Researcher: The target is an Lrp/AsnC family transcriptional regulator from Alphaproteobacteria. Its site consists mainly of a strand and a neighboring helical stretch.

Target sequence: MPLLDGYDRKILTELQRSGRIAMSELAERVGLSASPCWRRVRRLEDAGVIRGYGARIAPEMVGLGLNVFVYVSLNLHQAEGFEAIIGERPEVIECYAITGNSDYLLHVMVPDMEAFDTFLRTELVHMPGVDRVNTTFALKAVKQATPLPLDRPSTSSKPPPKAAG

Starting minibinder: MRRRRRRRRRRRYVLHVRILYRNRRGNYVYIEFTFYFDVREDELDDIVRKVLRYLERLLSGMDGIEEVEIYLEERD

Structure prediction before any mutation:
Amino acid sequence: MPLLDGYDRKILTELQRSGRIAMSELAERVGLSASPCWRRVRRLEDAGVIRGYGARIAPEMVGLGLNVFVYVSLNLHQAEGFEAIIGERPEVIECYAITGNSDYLLHVMVPDMEAFDTFLRTELVHMPGVDRVNTTFALKAVKQATPLPLDRPSTSSKPPPKAAG
Amino acid sequence: MRRRRRRRRRRRYVLHVRILYRNRRGNYVYIEFTFYFDVREDELDDIVRKVLRYLERLLSGMDGIEEVEIYLEERD
Repeated sequence: MPLLDGYDRKILTELQRSGRIAMSELAERVGLSASPCWRRVRRLEDAGVIRGYGARIAPEMVGLGLNVFVYVSLNLHQAEGFEAIIGERPEVIECYAITGNSDYLLHVMVPDMEAFDTFLRTELVHMPGVDRVNTTFALKAVKQATPLPLDRPSTSSKPPPKAAG
Repeated sequence: MRRRRRRRRRRRYVLHVRILYRNRRGNYVYIEFTFYFDVREDELDDIVRKVLRYLERLLSGMDGIEEVEIYLEERD
């Protein structure tokens, strides 16, 4: 795992805000000249810290108006292949194995209730090992996917040293 | 007076749905929904009716429904 310094963290923060930012503007914002900034970006890409670049899309503007969160419980003896099948479903934009009373949490994004009903009826309840599906519909997006918090100070109670003059 | 009381009396309701379904593999699956409402009491009937119509449409397309349990809970 690569070590990230303060410049690396600033670069990642700016790139999360604007992936199309010009290298010269990025360098200026993080306090580097263009060449060192470019080399850091390249290193972050080569090391896999930057996985890629993509547009952030407002789902409601492209007809994906419904967020559904689904807790799934499996019968362990019958569950082979569940993760692979979930991985192939485009409606499932996130899936986590979780602690607690269920085995998985799915984030399903679909146009409307009819689309979710079809996914539930024809796919989800028939997946291997599924013995309980608990569905919760998101009523309001209070906060949606935001940039990773890379420049926040430690939660330690120790204050940082004062900067020298 | 009655209008002021309605505006100030929002309550939290939870509609629980549990369906026992036999799937294509022959296995039993509990299909559950938990609907949360933070609404005034005079808005509740309308919202519950919408949920019940949704469930009717969902269930009408499913062969294998064996049990349906629905109950409403008020939480303060």

How do they meet?

Modeller: Every structure and outcome here is a computational prediction, and none comes from an assay. The binder's second strand pairs with target residues D131 to T135. Its first strand and the following loop cover target V125 and H126, while its second helix faces target M113, D117 and R121.

Researcher: The first trial is Y28→L/E32→Q/T34→N/Y54→W. Binder Y28 grazes target V130 and D131, E32 forms a salt bridge with R132, T34 pairs with T135's backbone, and Y54 hydrogen-bonds to D117.

Modeller: The set is computed to be neutral, so the start remains the running best. Q32 loses the salt bridge and N34 the pairing, while W54 bonds to target M113's backbone. Gains and losses may cancel.

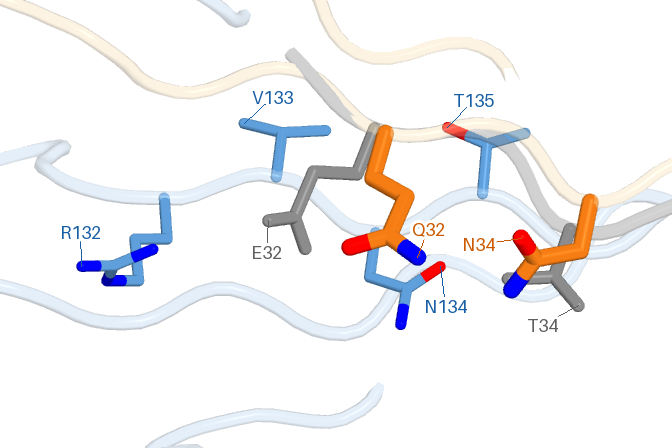
Binder swaps E32→Q/T34→N beside target R132 to T135, with old side chains gray, new ones orange and target residues blue. Dashes in these pictures mark polar contacts in a single prediction; some don't hold up in repeat predictions, and the text doesn't count them.

Researcher: What about Y21→S/N23→A? Binder Y21 rests against target V125 and H126, and N23 bonds to V125's backbone.

Modeller: This pair is computed to be unfavorable. S21 has no lasting contact and A23 only brushes the target. New bonds form elsewhere, but the short side chains probably leave this patch too exposed.

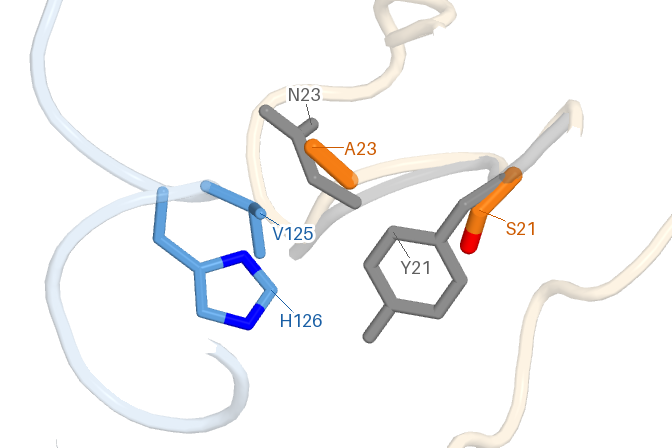
Binder swaps Y21→S/N23→A near target V125 and H126.

Researcher: Next is R24→K/R25→Q/V29→F/Y54→L. Both binder arginines bond to target H126, V29 touches V125, V130 and D131, and Y54 lies against M113 and D117.

Modeller: The computed effect is strongly unfavorable. The binder can no longer be placed reliably, so there are no contacts to interpret and no single swap to blame.

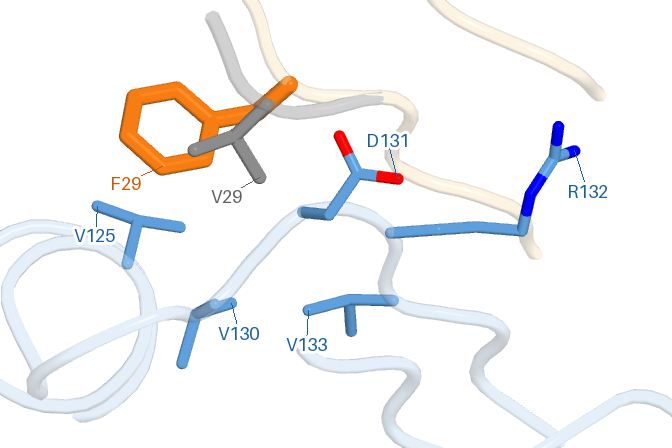
Binder swap V29→F near target V125 and V130 to V133.

Researcher: And R25→H/G61→R? Binder R25 bonds to target H126's backbone and touches P128, while G61 hardly reaches R121.

Modeller: Together they are computed to be favorable, and both enter the running best. H25 keeps the backbone bond and rests against target H126. R61 lies along target R121, where the added contact may outweigh the repulsion between like charges.

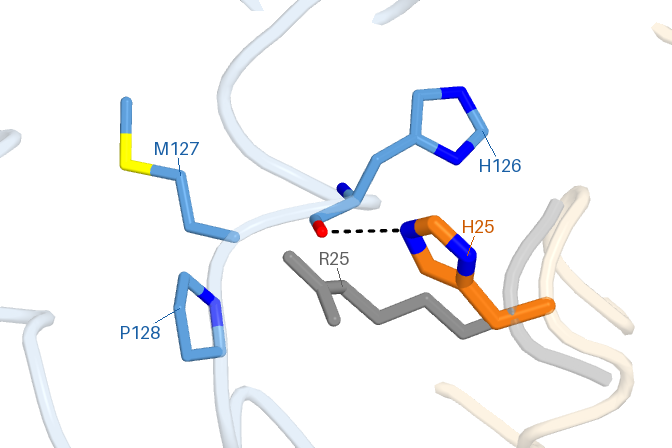
Binder swap R25→H beside target H126, M127 and P128.

Researcher: Then comes Y21→I/I31→V/F33→H/T34→V. Binder Y21 and I31 cover target V125, F33 touches T135 and F137, and T34 pairs with T135.

Modeller: That is computed to be unfavorable by a wide margin. I21 scarcely reaches target V125, V31 shifts to L120, and H33 bonds to T135 but leaves F137. Binder E32 also loses its salt bridge. Thinner nonpolar coverage is a plausible cause.

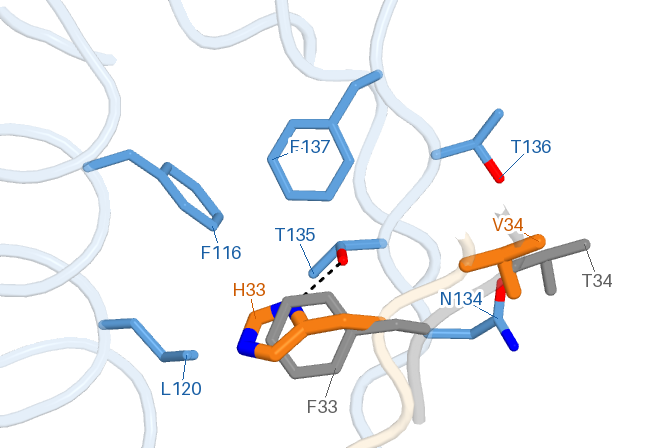
Binder swaps F33→H/T34→V near target F116, L120 and N134 to F137.

Researcher: How does Y36→V/L58→V fare? Binder Y36 sits against target T136, and L58 against D117.

Modeller: It comes out unfavorable in the computation. V36 gives up target T136 and just skims L139. V58 still touches D117, which gains a salt bridge with binder R61 but loses its bond to Y54. The valines may simply be too short.

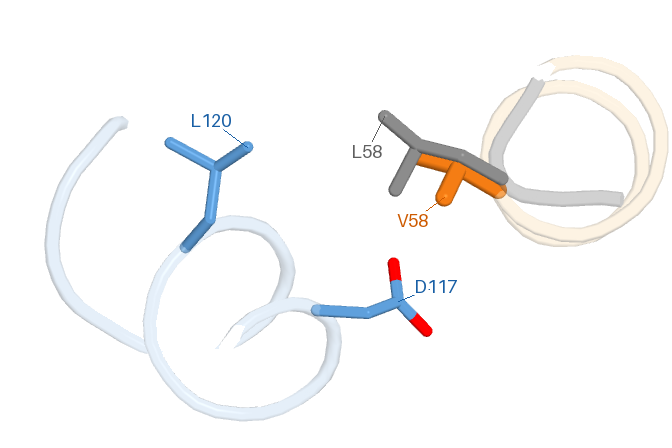
Binder swap L58→V beside target D117 and L120.

Researcher: Consider Y30→R/F33→L/T34→N/Y54→W. Binder Y30 pairs with the target strand and touches R132, F33 meets T135 and F137, T34 pairs with T135, and Y54 bonds to D117.

Modeller: The combination is computed to be favorable and becomes the running best. R30 keeps the pairing, L33 retains target T135, and N34 adds hydrogen bonds to N134 and T135. W54 bonds to M113's backbone, binder F35 gains contact with M113, and R61 forms a salt bridge with D117. The richer bonding may help, but N34 and W54 were also in the neutral first trial, so their value may depend on their neighbors.

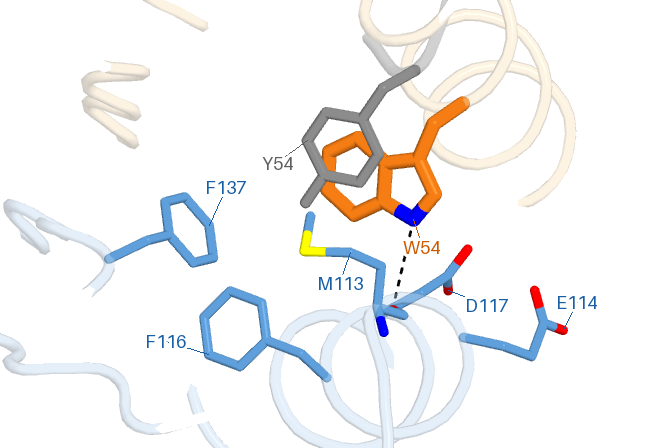
Binder swap Y54→W near target M113, E114, F116, D117 and F137.

Researcher: What of R24→Q/E32→D/F35→V/L58→F? Binder R24 contacts target H126, E32 bridges to R132, F35 covers M113 and F137, and L58 touches D117 and R121.

Modeller: These swaps are computed to be markedly unfavorable. Q24 stays on target H126 and D32 keeps the salt bridge, but V35 loses hold of the target. F58 trades R121 for L120, and binder W54 loses its bond to M113. Disrupted packing around target M113 seems a likely contributor.

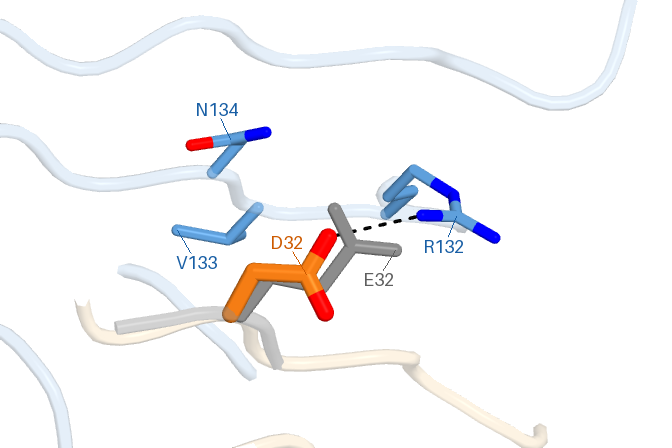
Binder swap E32→D beside target R132, V133 and N134.

Researcher: Now N27→R/F37→M. Binder N27 lightly brushes target Q78, and F37 has no consistent contact.

Modeller: The computed result is essentially unchanged, so neither is kept. R27 settles against target Q78, while M37 stays out of contact. Both positions appear peripheral.

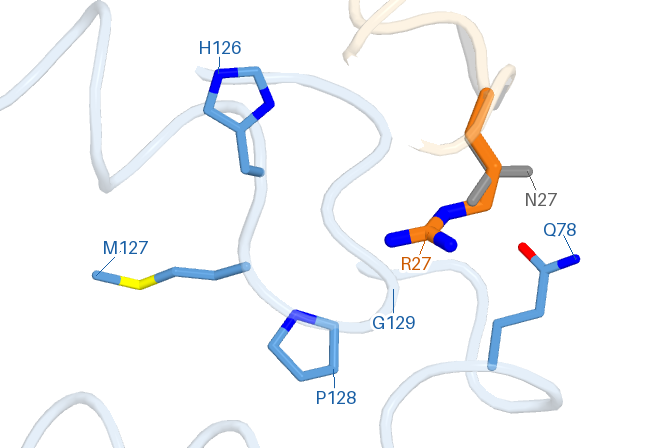
Binder swap N27→R near target Q78 and H126 to G129.

Researcher: Take R24→L/N27→K/R30→M/W54→L. Binder R24 meets target H126, N27 grazes Q78, R30 lies along R132, and W54 spans M113 and D117.

Modeller: A large, unfavorable shift is computed. L24, K27 and M30 largely preserve the old contacts. L54 still touches target M113, but cannot donate tryptophan's side-chain hydrogen bond and no longer reaches D117. That may matter, though the swap is not isolated.

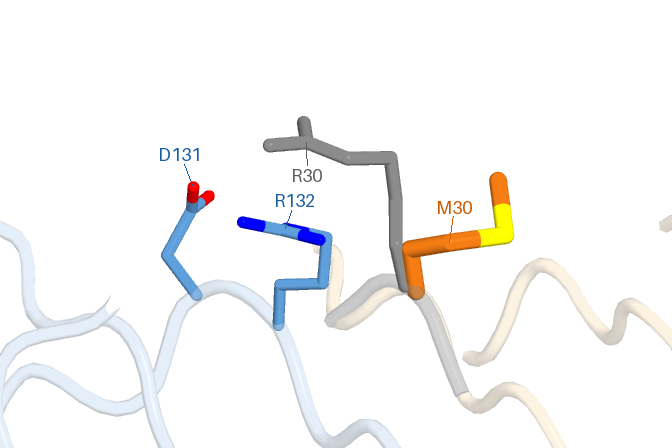
Binder swap R30→M beside target D131 and R132.

Researcher: What happens with N23→Y/R61→Y? Binder N23 bonds to target V125's backbone, and R61 forms salt bridges with E114 and D117.

Modeller: The pair is computed to be very unfavorable, and no dependable binding arrangement emerges. Tyrosine lacks arginine's charge and is bulkier than asparagine, but no contacts are available to show whether either matters.

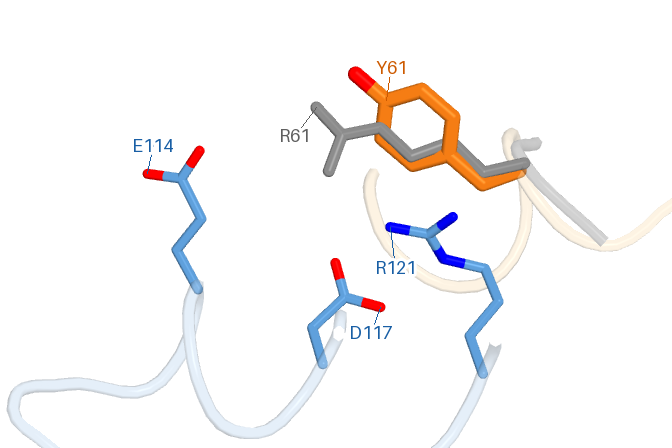
Binder swap R61→Y near target E114, D117 and R121.

Researcher: And L33→V/R61→E? Binder L33 touches target T135, while R61 bridges to E114 and D117 and lies against R121.

Modeller: Those are computed to be unfavorable. V33 touches target T135 and F137, and E61 forms a salt bridge with R121. However, the bridges to E114 and D117 disappear, as does binder W54's bond to M113. This suggests that matching the acidic residues is worth more than matching the arginine.

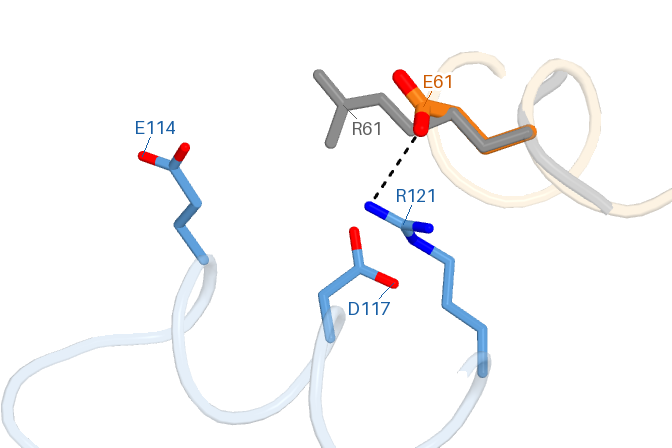
Binder swap R61→E near target E114, D117 and R121.

Researcher: Next, V29→R/R30→Q/L33→H/L58→H. Binder V29 nestles against target V125 and V130, R30 touches R132, L33 meets T135, and L58 meets D117 and R121.

Modeller: The outcome is computed to be heavily unfavorable. R29 bridges to target D131, Q30 keeps the strand pairing, and the histidines bond to T135 and D117. Yet binder Y21, N23 and position 29 all lose contacts with target V125. The new polar bonds apparently fail to repay the lost packing.

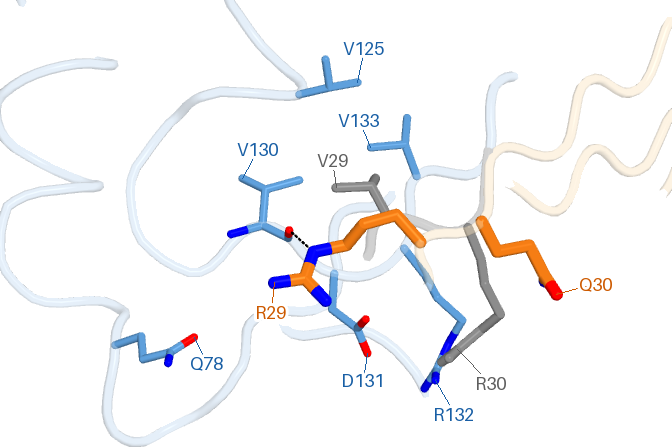
Binder swaps V29→R/R30→Q near target Q78, V125 and V130 to V133.

Researcher: How about L58→I/R61→H? Both binder residues touch target R121, with L58 also against D117 and R61 bridging to E114 and D117.

Modeller: This is computed to be sharply unfavorable. I58 keeps only target D117, and H61 only R121. Histidine is shorter than arginine and mostly uncharged, which probably explains the missing salt bridges.

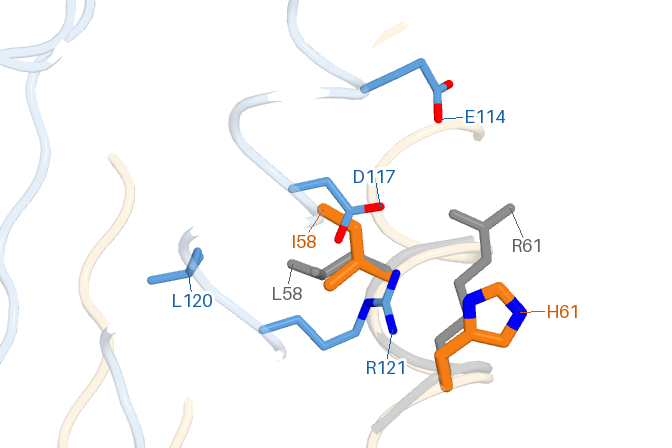
Binder swaps L58→I/R61→H beside target E114, D117, L120 and R121.

Researcher: And R30→N/L58→Q? Binder R30 pairs with target D131 and V133 and touches R132, while L58 rests on D117 and R121.

Modeller: In the computation, the pair is decidedly unfavorable. N30 preserves the pairing, and Q58 bonds to target E114 but leaves R121. Binder W54 loses its bond to M113, and R61 its bridge to D117. A polar residue at 58 may unsettle its helix neighbors.

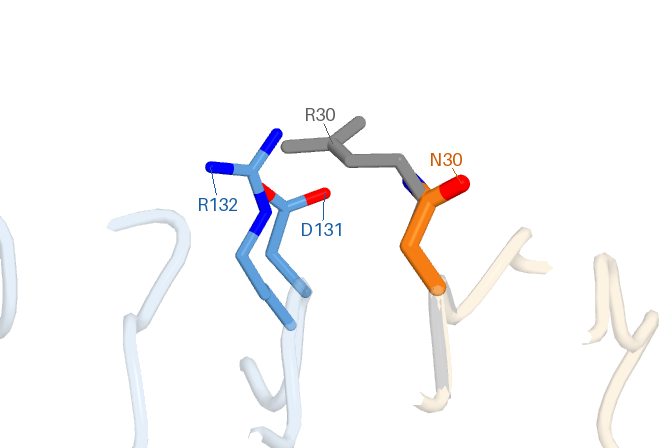
Binder swap R30→N beside target D131 and R132.

Researcher: Which design is best overall?

Modeller: The one from the seventh trial, carrying R25→H/Y30→R/F33→L/T34→N/Y54→W/G61→R. It is computed to be far more favorable than the start, with a confidently predicted interface.

Final sequence: MRRRRRRRRRRRYVLHVRILYRNRHGNYVRIELNFYFDVREDELDDIVRKVLRWLERLLSRMDGIEEVEIYLEERD

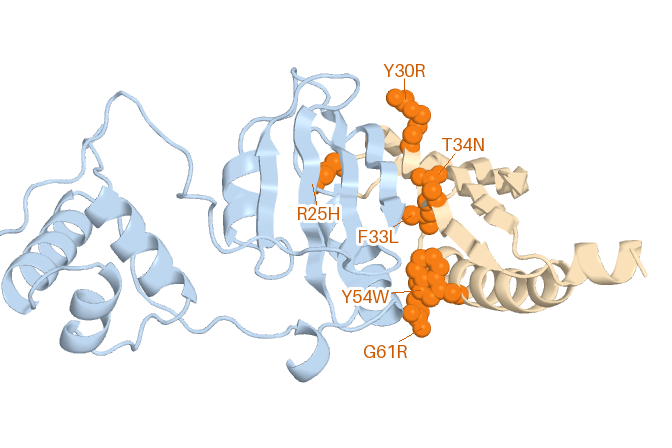
The whole final complex, with the target pale blue, the binder pale orange and side chains that differ from the start as orange spheres.

Researcher: So what does this target want from a binder?

Modeller: The predictions favor a binder strand whose backbone at 30, 32 and 34 pairs with target D131, V133 and T135, with glutamate at 32 facing R132 and asparagine at 34 bonding to N134. They favor covering target V125 with binder Y21 and nonpolar V29 and I31, while N23, R24 and H25 hydrogen-bond to the backbone of V125 and H126. Further along, binder L33 meets target T135, and aromatic F35 and Y36 cover M113, F137 and T136.

Against the target helix, they favor a large aromatic hydrogen-bond donor at binder position 54, leucine at 58, and arginine at 61 reaching E114 and D117. Swaps always came in groups, so these individual preferences are inferences. The predictions argue against shrinking binder residues 21, 35, 36 or 54, replacing L58, removing the positive charge at 61, or trading nonpolar packing for scattered polar bonds.